The target is the transcription elongation factor GreAB from Bacteroidota, a member of a bacterial protein family that associates with RNA polymerase. The site considered here spans several strands and the helices and loops around them.

The target's sequence is: MKPVISNSDYTTLKSLIVNCPQHLKTKEIGQLMDELNKAEVVTDKKLGNDVIKINSLFEAEDMSSKKKWKLMLTLPGEANLKEQKISVFSPLGVALIGFKKGMTIQWALPGGMKKIRIVDVVNE

The starting design is a 63-residue minibinder: MSEEEERRAEIEERARQARERYPKVDDDEFFFLILMVIGELIYMSDEKVERKIEEFFEAIAEQ

Co-folded model of the target and the binder:
Amino acid sequence: MKPVISNSDYTTLKSLIVNCPQHLKTKEIGQLMDELNKAEVVTDKKLGNDVIKINSLFEAEDMSSKKKWKLMLTLPGEANLKEQKISVFSPLGVALIGFKKGMTIQWALPGGMKKIRIVDVVNE
Amino acid sequence: MSEEEERRAEIEERARQARERYPKVDDDEFFFLILMVIGELIYMSDEKVERKIEEFFEAIAEQ
Repeated sequence: MKPVISNSDYTTLKSLIVNCPQHLKTKEIGQLMDELNKAEVVTDKKLGNDVIKINSLFEAEDMSSKKKWKLMLTLPGEANLKEQKISVFSPLGVALIGFKKGMTIQWALPGGMKKIRIVDVVNE
Repeated sequence: MSEEEERRAEIEERARQARERYPKVDDDEFFFLILMVIGELIYMSDEKVERKIEEFFEAIAEQ
């Protein structure tokens, strides 16, 4: 399954990654670059309102606990967990950008497989 | 093991140890928080990491 990303977000993310110093490039940033290379890039008008993009407000559900988290996906310099804002460069942010309501994303973690479902997306 | 992987493992261990002071934070909440924050913590000093981890657990425990 490939992400669907607006051309404005694609340009922004590529610029952020290119300008990231080499010693600060994490595996999440490498993963994001890989995702952008295979992404379906669409115009801003063609991006559905149910797709997570930079500045989306979304609700994610941990499928094992059923706990829900309302979060905003932001640029790295704007992240602030007290305001429920997570960086697009975080493991969760990289996994979610370009995916839409109803999709499930998973990770292999030391404690087992973590599965997160996108239960709602709000875009302006 | 890369320098990033070592730093990530260090931060995860610090978070696990700090969590002992927050027994209401369950395993799912702990892993979810790591997914949200680890990417920014690996670039911070040890003092900032400790403070950020405490802030996260305090916010969760107060819910």

All structures and outcomes here are computed by a structural model, so they are plausible predictions that no measurement has checked. Each trial makes one or more replacements in the incumbent, the best design so far. At first that is the starting design, which the model cannot place on the target with any confidence.

Trial 1 pairs M36I with Y43I, and the predicted effect on binding is positive. In the binder's second helix, I36 settles against target L81, I86 and L92, a nonpolar patch well suited to isoleucine. I43, in a binder loop, rests on target L24. There is no reliable earlier pose to compare, and either replacement could be responsible. Both go into the new incumbent.

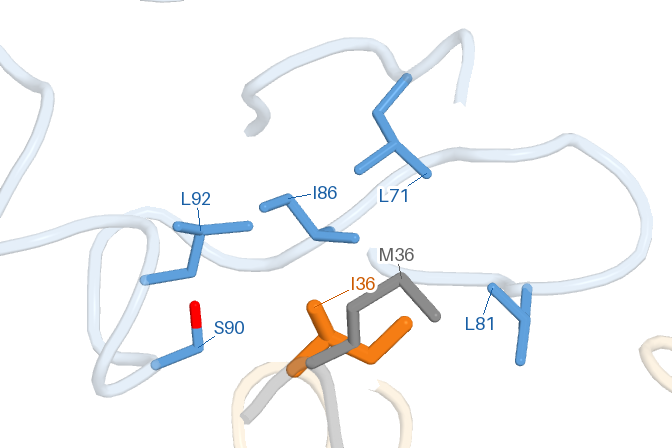
M36I near target L81, I86 and L92, with the old side chain in gray, the new one in orange and target residues in blue. In every panel, a dashed line is a polar contact in that particular model; only those that persist from model to model count as bonds in the text.

Trial 2 combines E4Q and I36N, which likely lose to the incumbent on binding by a wide margin. Beforehand, E4 in the binder's first helix touches target T26 and hydrogen-bonds to the K27 backbone, while I36 covers the nonpolar patch. Afterward, the binder has no dependable placement. Burying a polar asparagine among leucines and an isoleucine is plausibly costly, though E4Q may contribute. Both are dropped.

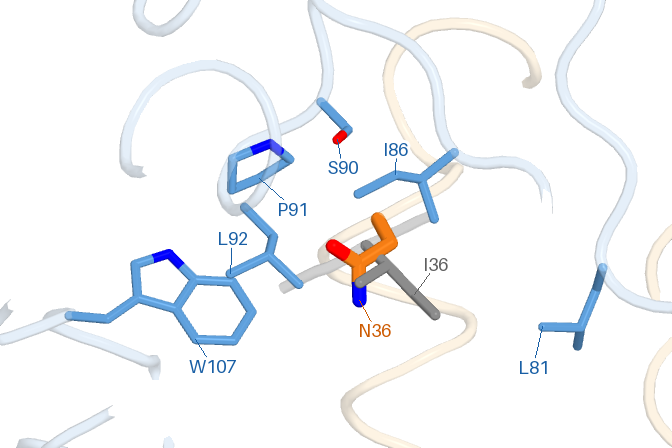
I36N with target L81, I86 and L92.

Trial 3 applies R8Q and D26Q, which are predicted to yield a far looser binder. The incumbent has salt bridges from its first-helix R8 to target E28 and from its loop residue D26 to target K67. Neutral glutamine can form neither, and the pose becomes uncertain. The lost charge pairs are a likely cause, and the incumbent stays.

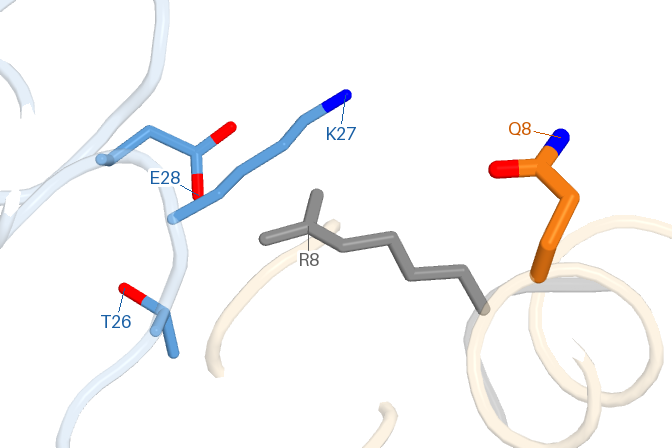
R8Q near target T26, K27 and E28, with the variant laid onto the earlier design's pose.

In trial 4, it seems that the variant with F32M, E40P and I43H binds the target more strongly than the incumbent in the model. In the binder's second helix, F32 touches target W69, L71, L92 and I116, whereas M32 keeps only W69. In the following loop, a loosely engaged glutamate gives way to a proline resting on target S90. Binder H43 retains the contact with target L24 and adds hydrogen bonds to the L24 and K25 backbone, which an isoleucine side chain cannot make. The three carry forward with shared credit.

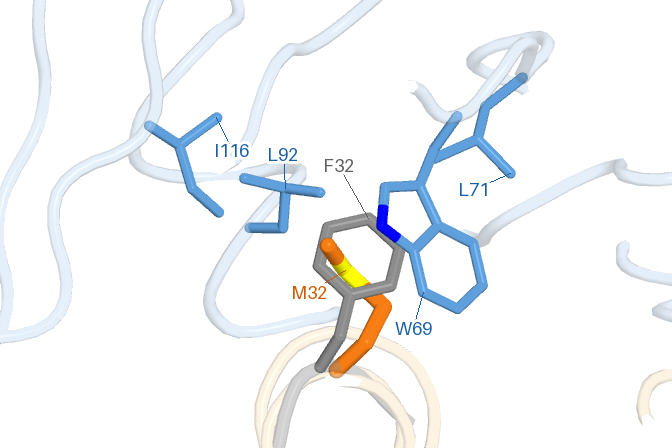
F32M among target W69, L71, L92 and I116.

Trial 5 makes E29D, and its computed effect on binding is neutral. At this second-helix position, either acid forms a salt bridge with target K67 and touches W69, although the shorter aspartate gives up packing against the lysine. The preserved charge pair may explain the tie. The incumbent keeps E29.

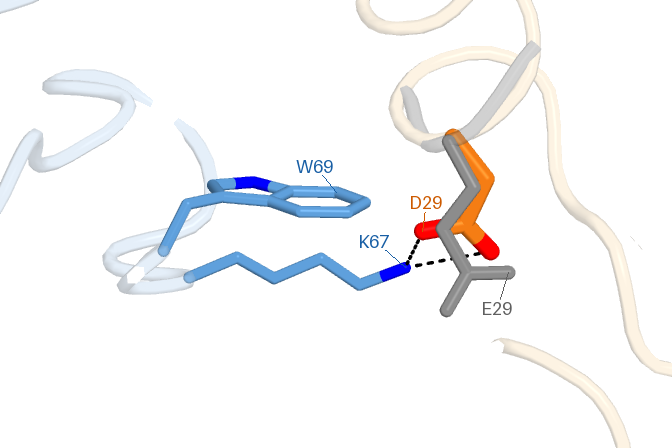
E29D beside target K67 and W69.

Trial 6 is D28R, which likely loses heavily on binding against the incumbent. D28, in the binder's second helix, sits near the like charge of target D62 but makes a salt bridge with target K114. With arginine there, the model no longer settles on a pose. Any attraction to the target's aspartate apparently fails to make up for placing a long, positive side chain by its lysine. D28 stays.

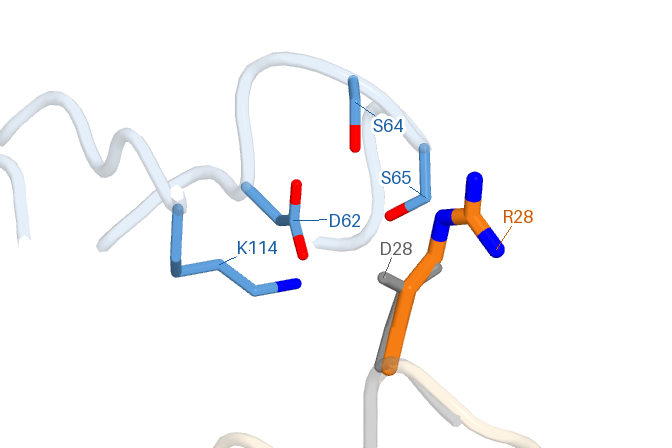
D28R near target D62, S65 and K114, with the variant laid onto the earlier design's pose.

In trial 7, Q63R is expected to yield a binder about equivalent to the incumbent. The binder's C-terminal glutamine only grazes target Q84, and arginine only grazes target K68. Neither appears to do much at the interface, and the replacement is set aside.

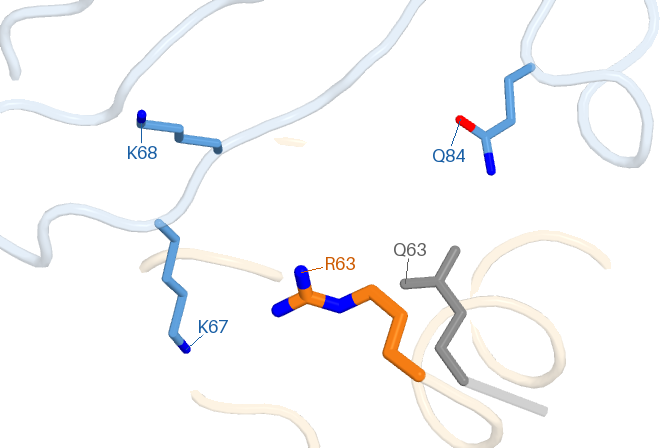
Q63R with target K67, K68 and Q84.

In trial 8, the variant with D28S, M32F and I36M seems, as modelled, to bind less strongly than the incumbent. Binder S28 trades the salt bridge to target K114 for hydrogen bonds to D62 and S65. Binder F32 adds target L92 and I116 to its contacts, while M36 reaches beyond target I86 to W69, L71 and L81. Touching more of the target evidently need not help. The missing charge or the changed packing could be to blame, and none of the three is kept.

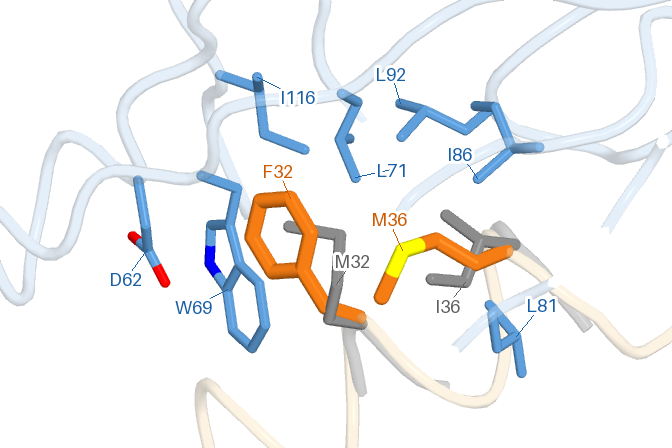
I36M and M32F among target W69, L71, L81, I86, L92 and I116.

Trial 9 makes L35F, and the predicted effect on binding is strongly negative. L35, in the binder's second helix, leans on target W107 while its backbone hydrogen-bonds to that of target L92. Phenylalanine leaves the binder without a credible pose. Its rigid ring may not fit where the two backbones come so close. The leucine remains.

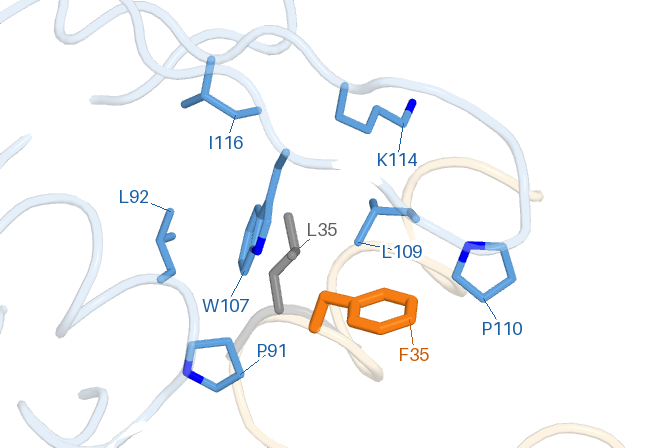
L35F near target P91, L92, W107 and L109.

In trial 10, I38M likely wins on binding against the incumbent. Isoleucine at this binder loop position makes no consistent contact, but methionine lies against target P91. A longer, more flexible nonpolar chain plausibly reaches a proline ring that the branched one misses. M38 joins the incumbent.

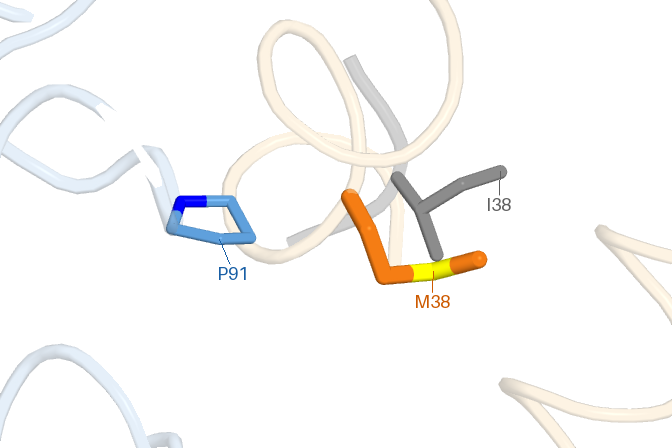
I38M beside target P91.

Trial 11 applies E4W and F56W, which are predicted to yield a much looser binder. Binder W4 gives up glutamate's contact with target T26 and its hydrogen bond to the K27 backbone, and merely brushes H23 and K25. In the binder's third helix, W56 touches target W69 and L81 just as F56 does, but nearby I60 comes away from W69. Binder D26 and D28 gain polar contacts, apparently too little to compensate. Either bulky tryptophan could be at fault, and both are discarded.

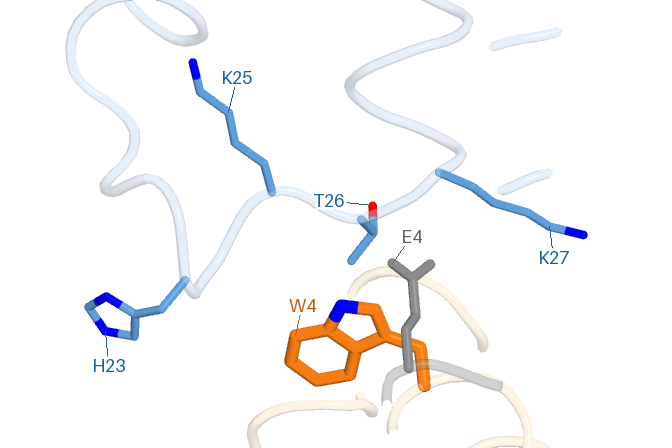
E4W with target H23, K25, T26 and K27.

In trial 12, the model suggests that the Q63M variant binds about as strongly as the incumbent. Both side chains only skim target K67, again pointing to a minor role for the binder's terminus. Binder V37 also slips off target L81 at no evident cost. Q63 stays.

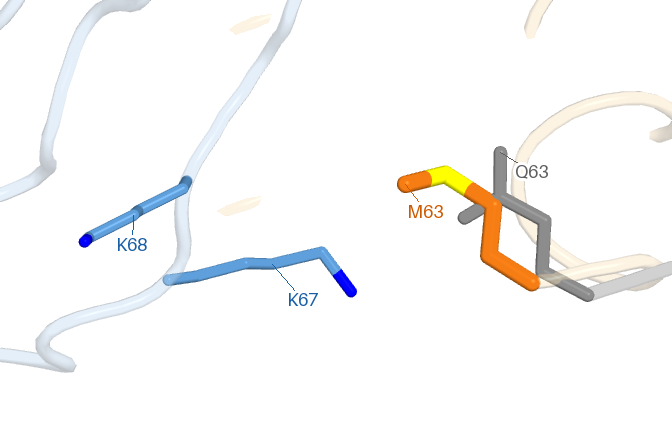
Q63M near target K67 and K68.

Trial 13 pairs V37A with K52E, and the computed effect on binding is positive. In the binder's second helix, alanine touches target L81 as valine does, and in the third, position 52 hardly reaches that leucine with either charge. These contacts do not explain the gain. Both replacements carry forward.

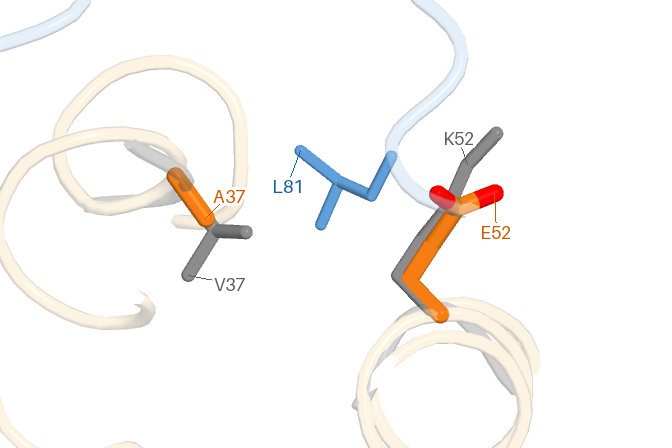
V37A and K52E with target L81.

Trial 14 returns to E29D, which likely wins on binding against the present incumbent. Aspartate keeps the salt bridge to target K67, and a hydrogen bond to W69 replaces glutamate's packing. Its binder neighbours engage too: D26 presses against target K67, and D28 hydrogen-bonds to target S65 and touches W69. Meanwhile binder A37 leaves target L81, and binder F56 and I60 leave W69. The same replacement ties in trial 5, so its value appears to depend on the changes adopted since. D29 is kept.

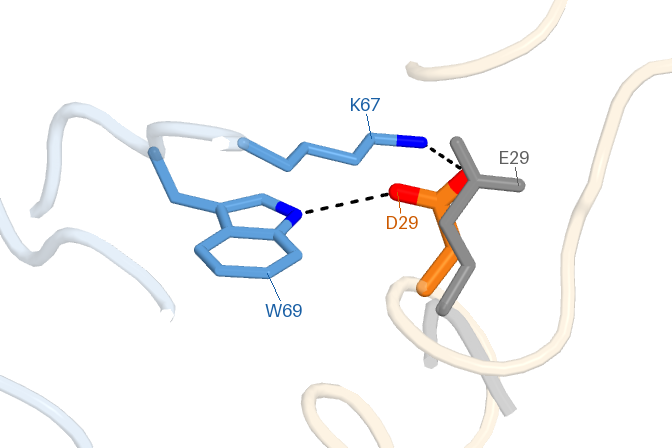
E29D with target K67 and W69.

In trial 15, L35R and P40Y together are expected to yield a far looser binder. Binder R35 preserves the backbone hydrogen bond to target L92 and the contact with W107, but brings a charge into nonpolar surroundings. Binder Y40 abandons proline's partners, target F89 and S90, for A79 and L81, hydrogen-bonding to the A79 backbone. A partly buried charge or the loss of proline's rigidity might account for the result. The incumbent is unchanged.

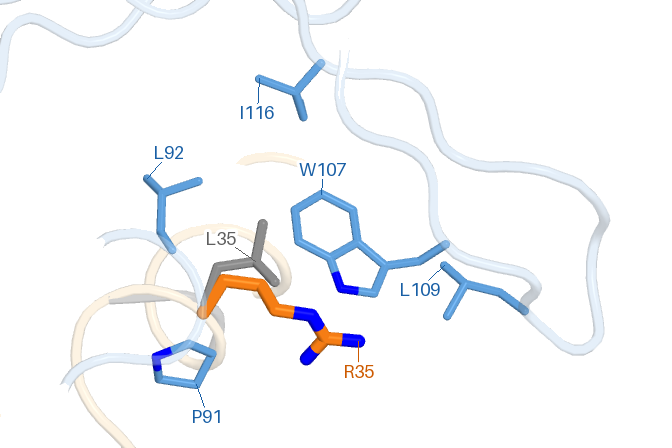
L35R among target P91, L92, W107, L109 and I116.

In trial 16, it seems from the prediction that the M32F variant binds less strongly than the incumbent. The ring reaches past target W69 to L71, L92 and I116, but binder D26 stops packing against target K67, and binder D28 loses its hydrogen bond to S65 and its contact with W69. Phenylalanine may gain its own contacts by unsettling the acidic cluster next door. Tested alone, it confirms the direction of trials 4 and 8, and M32 stays.

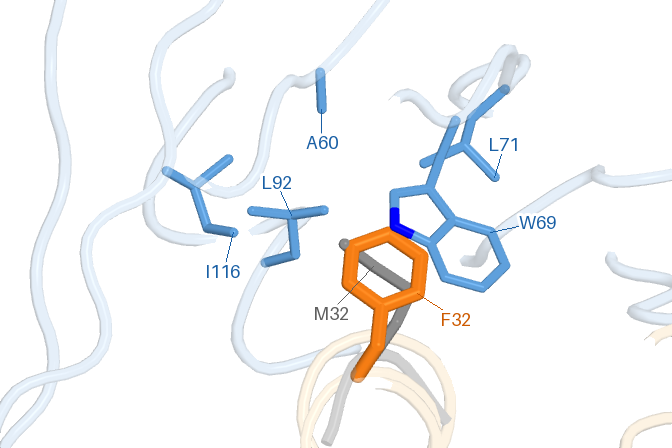
M32F near target W69, L71, L92 and I116.

Trial 17 makes R8N, and the modelled effect on binding is strongly negative. Binder R8 forms a salt bridge with target E28 despite the positive K27 nearby, while the short, neutral asparagine holds no lasting contact. New packing at binder M32, I36 and F56 does not rescue it. As in trial 3, that salt bridge looks important, and R8 is retained.

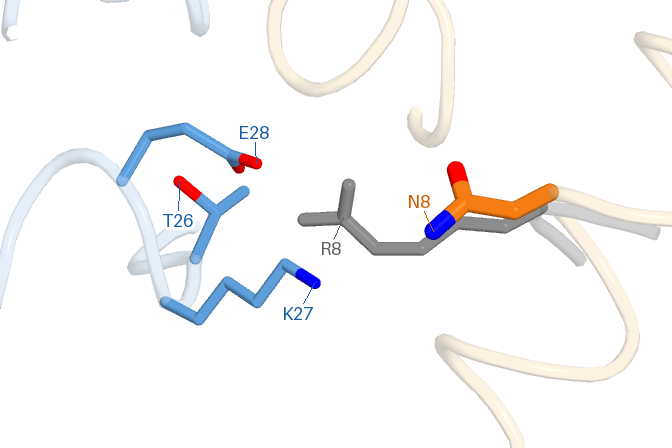
R8N beside target T26, K27 and E28.

Trial 18 combines E4M, L35I and I36V, which likely tie with the incumbent on binding. Binder M4 loses the hydrogen bond to the target K27 backbone but lies against L24 and T26. Binder I35 keeps both of leucine's interactions and adds packing on target L92, while V36 holds target I86 and exchanges L81 for L92. Compact aliphatic residues seem tolerated at 35 and 36, though gains and losses could be cancelling. The incumbent stands.

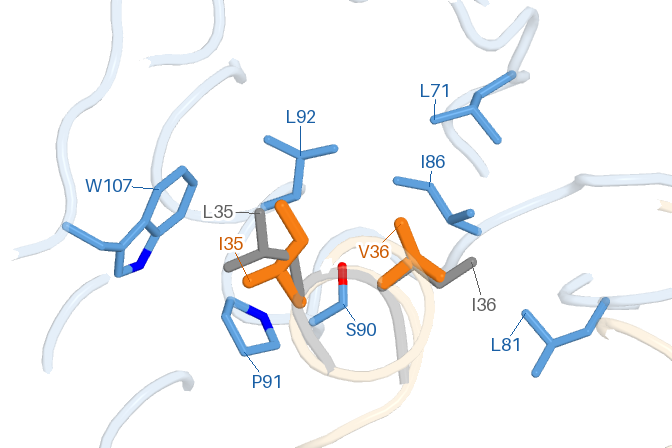
I36V and L35I among target L81, I86, L92 and W107.

The best design overall comes from trial 14. It differs from the start by E29D, F32M, M36I, V37A, I38M, E40P, Y43H and K52E, has a confidently modelled interface, and is predicted to bind far better. Its sequence is: MSEEEERRAEIEERARQARERYPKVDDDDFFMLILIAMGPLIHMSDEKVEREIEEFFEAIAEQ

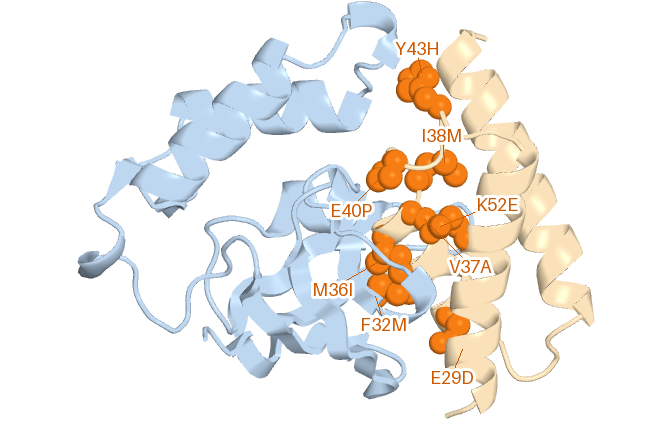
The whole final complex, with the target in pale blue, the binder in pale orange and the side chains that differ from the start as orange spheres.

For this target, the predictions favor a nonpolar centre of moderate bulk flanked by complementary charges. The charges are binder R8, facing target E28, and binder aspartates at 26, 28 and 29, facing target K67 and K114. In the centre, they favor methionine at binder position 32 against target W69, leucine or perhaps isoleucine at 35 against target W107, and isoleucine or perhaps valine at 36 against target I86. In the binder's loop, methionine at 38 reaches target P91. Proline at 40 by target F89 and S90, and histidine at 43 by target L24, have support only in combination.

The clearest things to avoid in the binder are removing the positive charge at 8, reversing the charge at 28, and placing phenylalanine at 32 or 35. Asparagine at 36, arginine at 35, tyrosine at 40 and tryptophan at 4 or 56 are also suspect, though each is tested only alongside another replacement. The predictions favor side chains that fit while preserving the surrounding salt bridges and hydrogen bonds, even when a larger one would touch more of the target.